Researcher: The target is a carrier domain-containing protein from Pseudonocardiaceae: MPTPAFDSILLRHLRFAPDGQPLEPDASLRELGLDSMRSVELLFDLEDHYQVTLDEEALNAATFATPRSLYDAVLRAGGSESGALAS

The starting nanobody, numbered sequentially along its chain, is: QVQLAESGGGLVQPGGSLRLSCSASGGDIELEAYGWYRQAPGKQRELVASIKTDEGGTTNYADSVKGRFTISRDNVEKRVYLEMNNLKPEDTAVYYCNAGKDYRFYWGQGTQVTVSS

Co-folded model of the target and the binder:
């Protein structure tokens, strides 16, 4: 389940994210305005915050489909909330 | 398999100019966008400029380079350029060409740009 800390990073990169609304874990990130170029910036922010590197196999459309799928990829790469840098 | 290659980096004095070039080869996949990123020692890689491959050719620039840098693309040759004018020491970095489609990202090996007296 994505955390508020994760969601705050993600929201910075979404063009159409609703103001003041919770980010649904299974919402379509593409529909919220995450394009391929924005996803590069998002990836760098997530990797820096969680101190992980997502490998080539993790970088695909399925991973970037929803907040849940992207958060799960961060966890699979070894990220944790206890090891994350302060945002 | 898409392959990107950068050229045009080097040493230049402050106020000088350089033109970076990026060529895409391999594969028949049309890319959605090209970008130039840079990374200075000890810093995160940052977007410098991007250009979409559609008819509009929409460009985007980092605030720190607006008015000094220009991205352009040659549709026929699948090349992307970064014209860098009025260079400053703060522009010193390794510059990377990037291209993407469907959340797959391709990167060049980088070219060093050094702005120093």
């Amino acid at each position: 389940m994505p955390t508020p800390a994760f969601d705050s990073i993600l929201l910075r990169h979404l063009r159409f994210a609703p103001d003041g609304q919770p980010l649904e874990p299974d919402a379509s990130l593409r529909e919220l305005g995450l394009d391929s170029m924005r996803s590069v910036e998002l990836l760098f922010d997530l990797e820096d915050h969680y101190q992980v590197t997502l490998d080539e196999e993790a970088l695909n459309a399925a991973t970037f489909a929803t907040p849940r799928s992207l958060y799960d990829a961060v966890l699979r790469a070894g990220g944790s909330e206890s090891g994350a840098l302060a945002s | 398999q898409v392959q990107l290659a950068e050229s045009g980096g080097g040493l230049v004095q402050p106020g000088g100019s350089l033109r970076l070039s990026c060529s895409a080869s391999g594969g028949d996949i049309e890319l959605e966008a090209y970008g130039w990123y840079r990374q200075a020692p000890g810093k995160q890689r940052e977007l410098v400029a991007s250009i979409k491959t559609d008819e509009g050719g929409t460009t985007n620039y980092a605030d720190s380079v607006k008015g000094r840098f220009t991205i352009s693309r040659d549709n026929v040759e699948k090349r992307v350029y970064l014209e860098m004018n009025n260079l400053k020491p703060e522009d010193t970095a390794v510059y990377y060409c990037n291209a993407g489609k469907d959340y797959r990202f391709y990167w060049g090996q980088g070219t060093q740009v050094t702005v120093s007296s």

Modeller: Every structure, gain, loss and tie described here is computed rather than measured.

Researcher: Is the variant with binder glutamate 32 to glutamine, in CDR1, a stronger or weaker binder than our starting reference?

Modeller: A weaker one, by prediction. Neither design has a reliable pose on the target, so contacts cannot explain why.

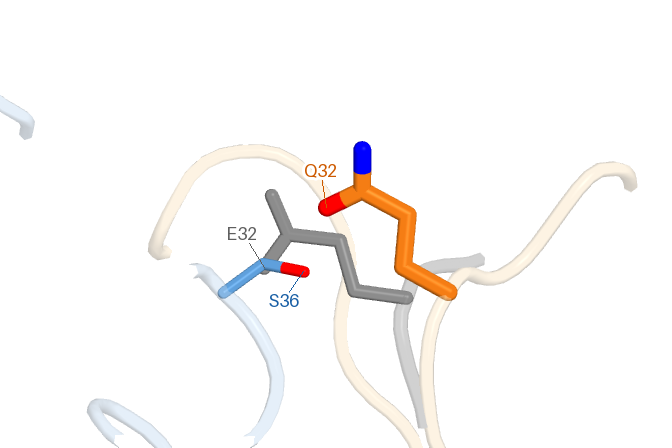
Glutamate 32 to glutamine near target Ser36, with the old binder laid onto the new pose, the old side chain gray, the new orange and the target's residue blue. Each close-up shows one of several predicted models, with close polar atoms joined by dashes; the discussion ignores those that don't recur across predictions.

Researcher: Does lysine 52 to tyrosine, in CDR2, make the nanobody bind more tightly?

Modeller: Yes, tighter binding is predicted. A credible pose appears, with Tyr52 hydrogen-bonding to target Asp35 and resting against both Asp35 and Met37. Its hydroxyl and ring plausibly suit this half polar, half greasy patch. This becomes the reference.

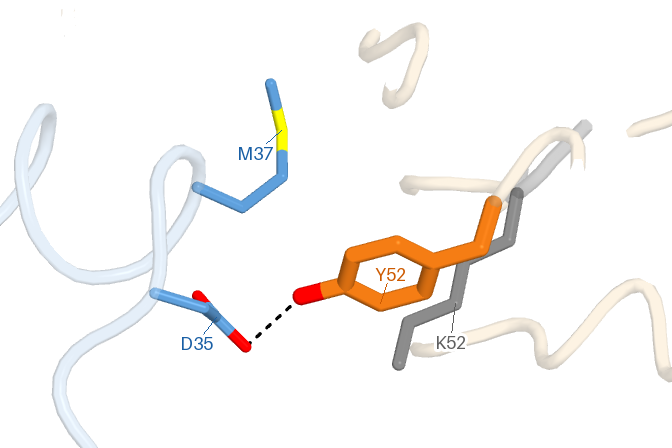
Lysine 52 to tyrosine, with target Asp35 and Met37.

Researcher: Does phenylalanine 105 to glutamine, in CDR3, weaken or strengthen binding?

Modeller: It strengthens predicted binding and is kept. Phe105 lies against target Ser36, Ser39, Val40, Leu43 and Phe64. Gln105 retains the Val40 contact and hydrogen-bonds to the Ser36 backbone, while binder Asp102 gains a salt bridge to target Arg30. These polar links may outweigh the lost packing.

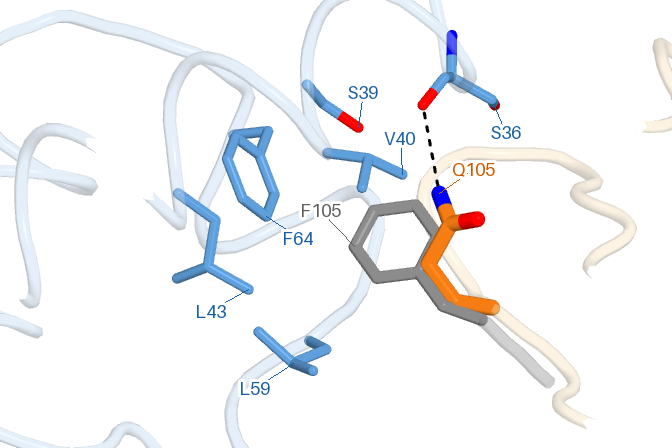
Phenylalanine 105 to glutamine, with target Ser36, Ser39, Val40, Leu43, Leu59 and Phe64.

Researcher: Does asparagine 98 to glycine, in CDR3, give a stronger or weaker binder?

Modeller: A far weaker one in the model. Asn98 only grazes target Met37, yet the variant has no dependable pose. So small a contact hardly explains this; Asn98 may instead support the loop's shape.

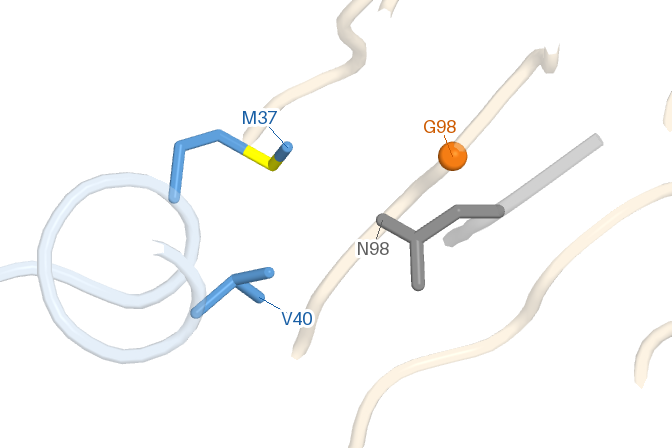
Asparagine 98 to glycine, with target Met37 and Val40.

Researcher: With tyrosine 52 to histidine, does the binder hold on more tightly than the reference?

Modeller: No, less tightly, the prediction says. His52 makes no lasting contact, giving up the hydrogen bond to target Asp35 and the packing on Asp35 and Met37. Its smaller ring probably cannot span them.

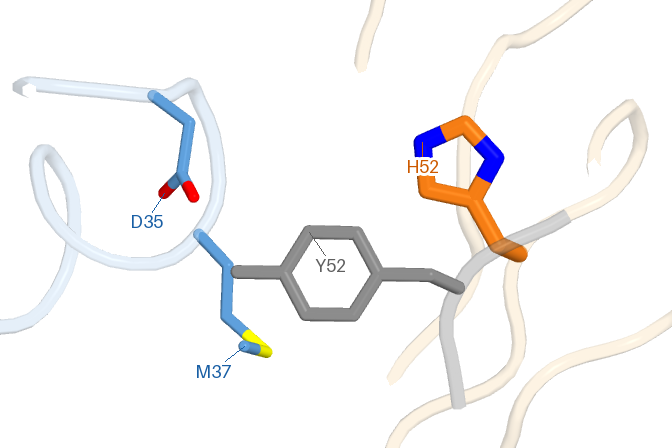
Tyrosine 52 to histidine, with target Asp35 and Met37.

Researcher: Does serine 50 to aspartate, in CDR2, weaken or strengthen binding?

Modeller: Neither; predicted binding is about steady, so Ser50 stays. The mutation trades packing against target Met37 for a salt bridge with target Arg38. Meanwhile, binder Tyr37 loses its hydrogen bond to target Glu41, and binder Asp102 its bridge to target Arg30. The changes seem to cancel.

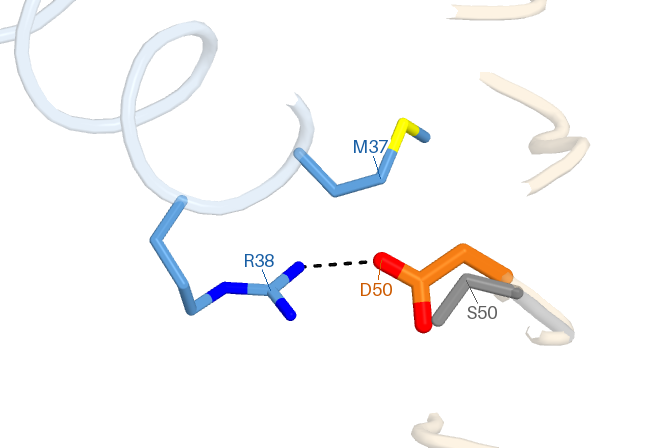
Serine 50 to aspartate, with target Met37 and Arg38.

Researcher: Which describes the binder with glutamine 105 to tyrosine: stronger or weaker?

Modeller: Much weaker, as modelled. Tyr105 keeps the contacts with target Ser36 and Val40 and adds a hydrogen bond to Ser39. Binder Tyr37 loses its bond to target Glu41, but the previous variant tolerates that, so the contacts leave this drop unexplained.

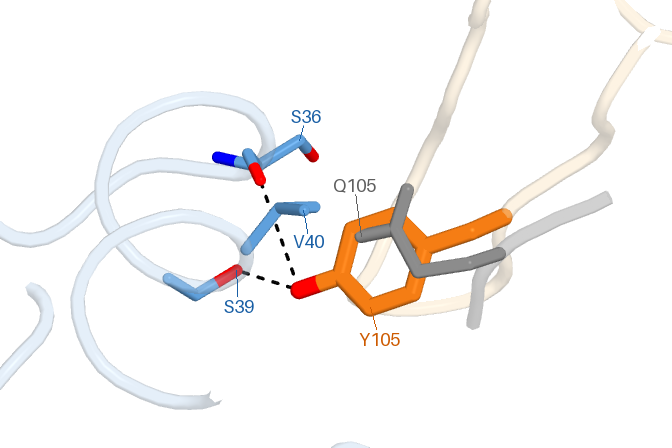
Glutamine 105 to tyrosine, with target Ser36, Ser39 and Val40.

Researcher: Does tyrosine 52 to asparagine tighten the binder's grip?

Modeller: No, it is expected to loosen it. Asn52 only brushes target Met37 and loses the hydrogen bond to target Asp35. As with histidine, a polar group seems insufficient without tyrosine's reach and broad ring.

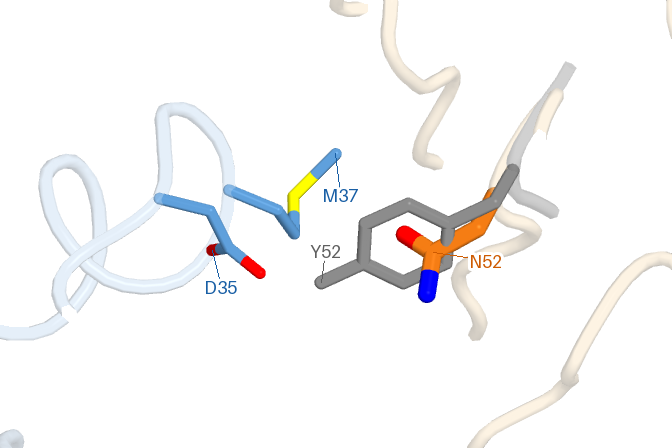
Tyrosine 52 to asparagine, with target Asp35 and Met37.

Researcher: Does lysine 101 to serine, in CDR3, weaken or strengthen binding?

Modeller: Neither; computed binding is roughly level, and the reference stands. Both residues merely skim target Ser36, suggesting that lysine's charge and length add little here.

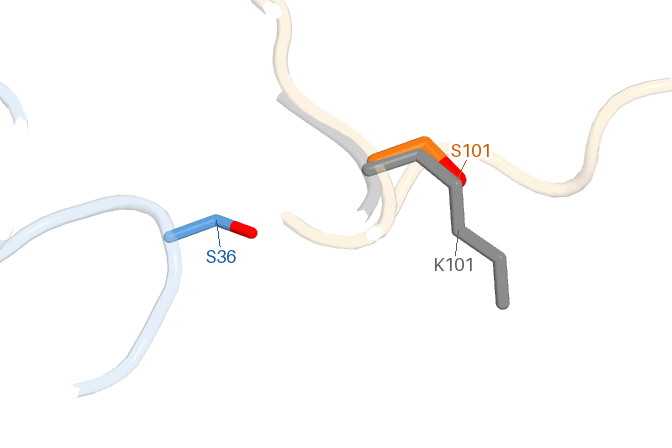
Lysine 101 to serine, with target Ser36.

Researcher: Is the variant with tyrosine 103 to glutamine, in CDR3, a stronger or weaker binder?

Modeller: Far weaker, by prediction, and without a reliable pose. Tyr103 nestles among target Arg30, Leu34, Asp35, Ser36, Ser39, Asn60, Ala61 and Phe64. It hydrogen-bonds to the Leu34 backbone, and its own backbone bonds to Ser36. Glutamine probably cannot replace that broad aromatic surface.

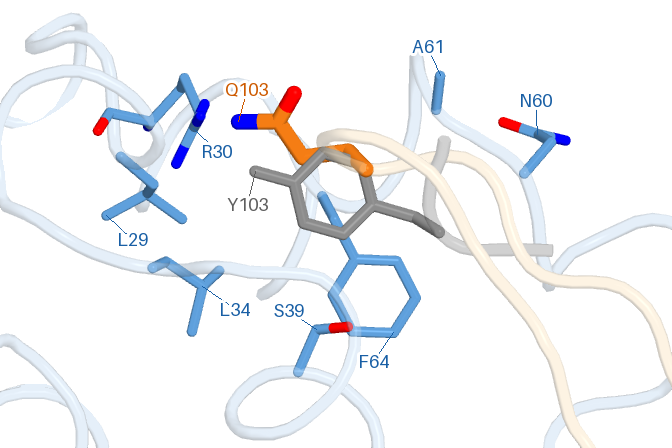
Tyrosine 103 to glutamine, with target Leu29, Arg30, Leu34, Ser39, Asn60, Ala61 and Phe64.

Researcher: Does aspartate 102 to glutamate, in CDR3, give tighter binding than the reference?

Modeller: No, predicted binding is much looser, and the pose becomes uncertain. Asp102 forms a salt bridge with target Arg30 while its backbone hydrogen-bonds to target Ser36. Glutamate has the same charge but is one carbon longer, so exact geometry appears to matter.

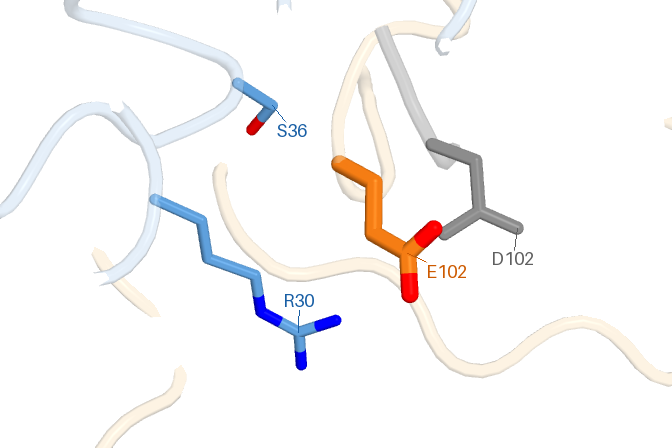
Aspartate 102 to glutamate, with target Arg30 and Ser36.

Researcher: Does binder tyrosine 103 to isoleucine weaken or strengthen binding?

Modeller: It greatly weakens modelled binding, and no convincing pose remains. Isoleucine is hydrophobic, but lacks both the flat ring and the hydroxyl that reaches the backbone of target Leu34. Together with glutamine, it suggests that neither greasiness nor polarity alone is enough.

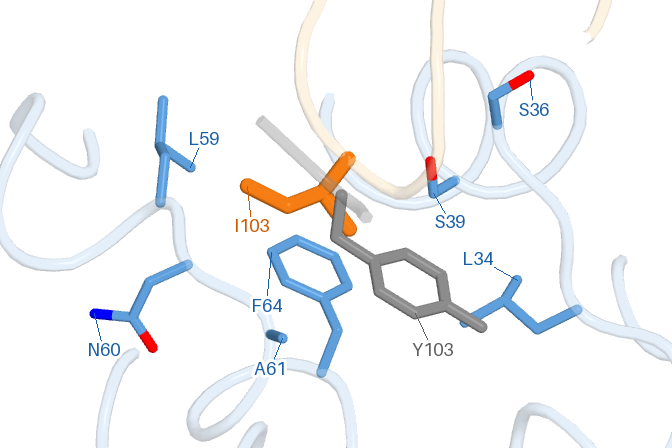
Tyrosine 103 to isoleucine, with target Leu34, Ser36, Ser39, Leu59, Asn60, Ala61 and Phe64.

Researcher: Is the binder stronger or weaker with lysine 101 to tyrosine?

Modeller: Stronger in the prediction, making it the new reference. Tyr101 only grazes target Ser36, just as lysine and serine do, so the contacts do not account for the gain.

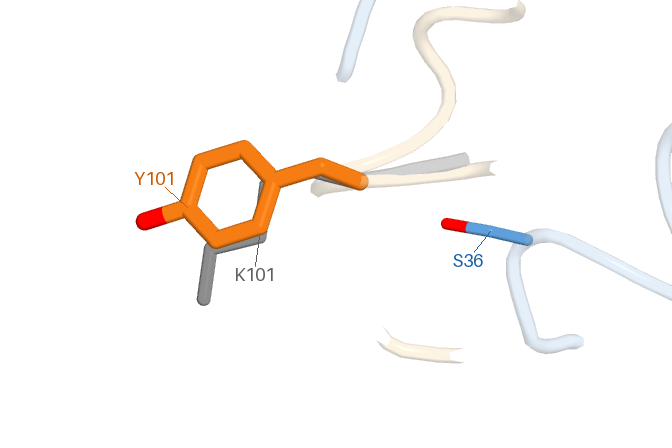
Lysine 101 to tyrosine, with target Ser36.

Researcher: Does the variant with glycine 100 to glutamine, in CDR3, bind more tightly?

Modeller: No, about as tightly in the model, so Gly100 stays. Glycine skims target Ser36, whereas glutamine presses against Ser36, Met37 and Val40. Binder Gln44 moves its hydrogen bond from the backbone of target Phe44 to target Asp48, and binder Asp102 gains a backbone-to-backbone bond with target Ala61. However, binder Arg45 leaves target Phe44, and binder Gln105 loses its bond to Ser36, apparently offsetting the gains.

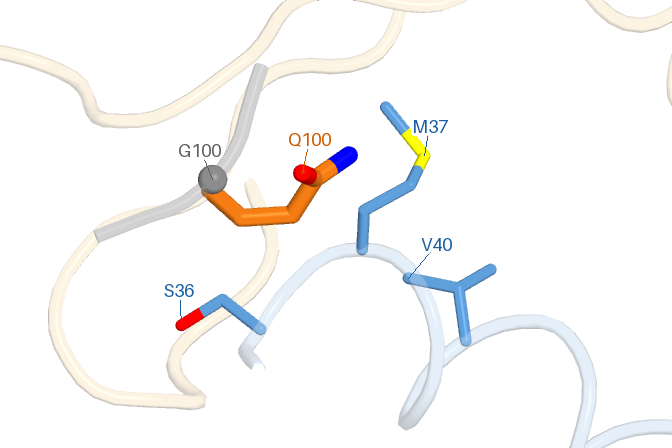
Glycine 100 to glutamine, with target Ser36, Met37 and Val40.

Researcher: Does alanine 33 to glycine, in CDR1, weaken or strengthen binding?

Modeller: It strengthens predicted binding and is carried forward. Ala33 rests against target Met37, which Gly33 scarcely reaches. Binder Ser50 also loses its packing there, and binder Tyr37 its hydrogen bond to target Glu41. These losses do not explain an improvement, though removing the methyl group might let the loops settle more comfortably.

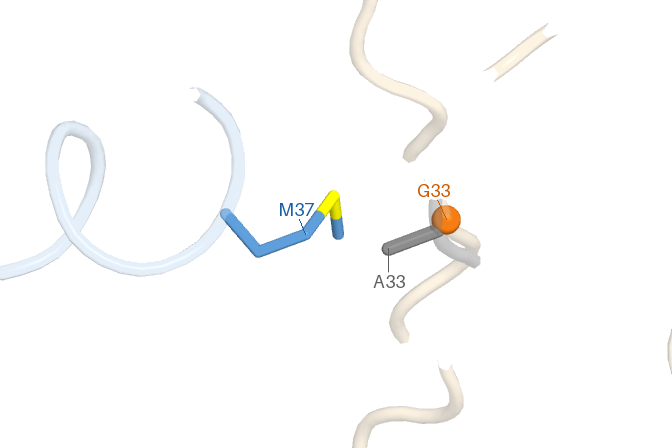
Alanine 33 to glycine, with target Met37.

Researcher: With glycine 100 to tyrosine, is the binder stronger or weaker than that reference?

Modeller: Weaker, as computed. Gly100 lightly touches target Ser36 and Met37, while Tyr100 packs against both and Val40. Binder Tyr37 gains packing and a hydrogen bond with target Glu41, but binder Gln105 loses its bonds to target Ser36 and Ser39. Both larger residues tried at 100 seem to gain contact at Gln105's expense.

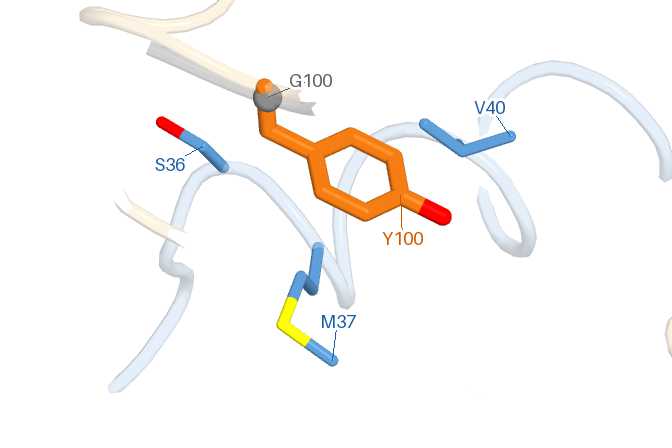
Glycine 100 to tyrosine, with target Ser36, Met37 and Val40.

Researcher: Which design is best overall?

Modeller: The one combining lysine 52 to tyrosine, phenylalanine 105 to glutamine, lysine 101 to tyrosine and alanine 33 to glycine. Its interface is confidently modelled, and it is predicted to bind far better than the start.

Its sequence is: QVQLAESGGGLVQPGGSLRLSCSASGGDIELEGYGWYRQAPGKQRELVASIYTDEGGTTNYADSVKGRFTISRDNVEKRVYLEMNNLKPEDTAVYYCNAGYDYRQYWGQGTQVTVSS

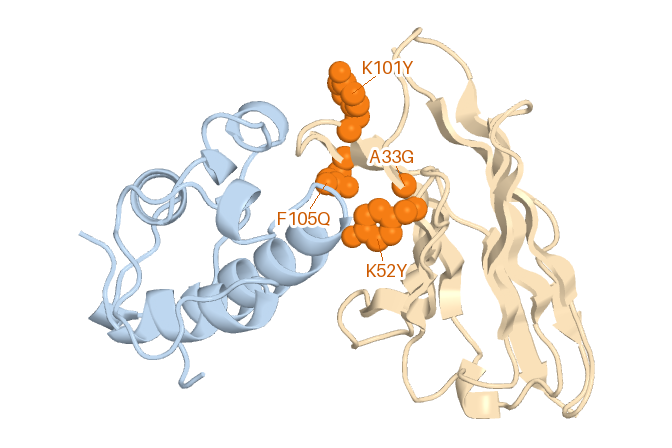
The whole final complex, with the target pale blue, the binder pale orange and side chains that differ from the start as orange spheres.

Researcher: What does this target want from a binder?

Modeller: The predictions favor a closely fitted CDR3 around target Ser36. Binder Tyr103 supplies a broad ring and a hydrogen-bonding tip, Asp102 a short acid for target Arg30, and Gln105 an amide for target Ser36 and Ser39. From the other loops, binder Tyr52 spans target Asp35 and Met37, and binder Glu32 hydrogen-bonds to Ser36.

The binder's framework also makes contact, although no variant tests it. Its Tyr37 and Trp107 cover hydrophobic target Val40 and Phe44, while its Arg45, Leu47 and Gln44 meet target Phe44, Glu41 and Asp48, respectively.

Elsewhere in the binder, the predictions prefer glycine at 33 and tyrosine at 101, for reasons the contacts leave open. They disfavor glutamine at 32, histidine or asparagine at 52, glycine at 98, tyrosine at 100, the longer acid at 102, glutamine or isoleucine at 103, and either aromatic tried at 105. Added contacts at 50 and 100 come at the cost of existing ones and bring no predicted gain.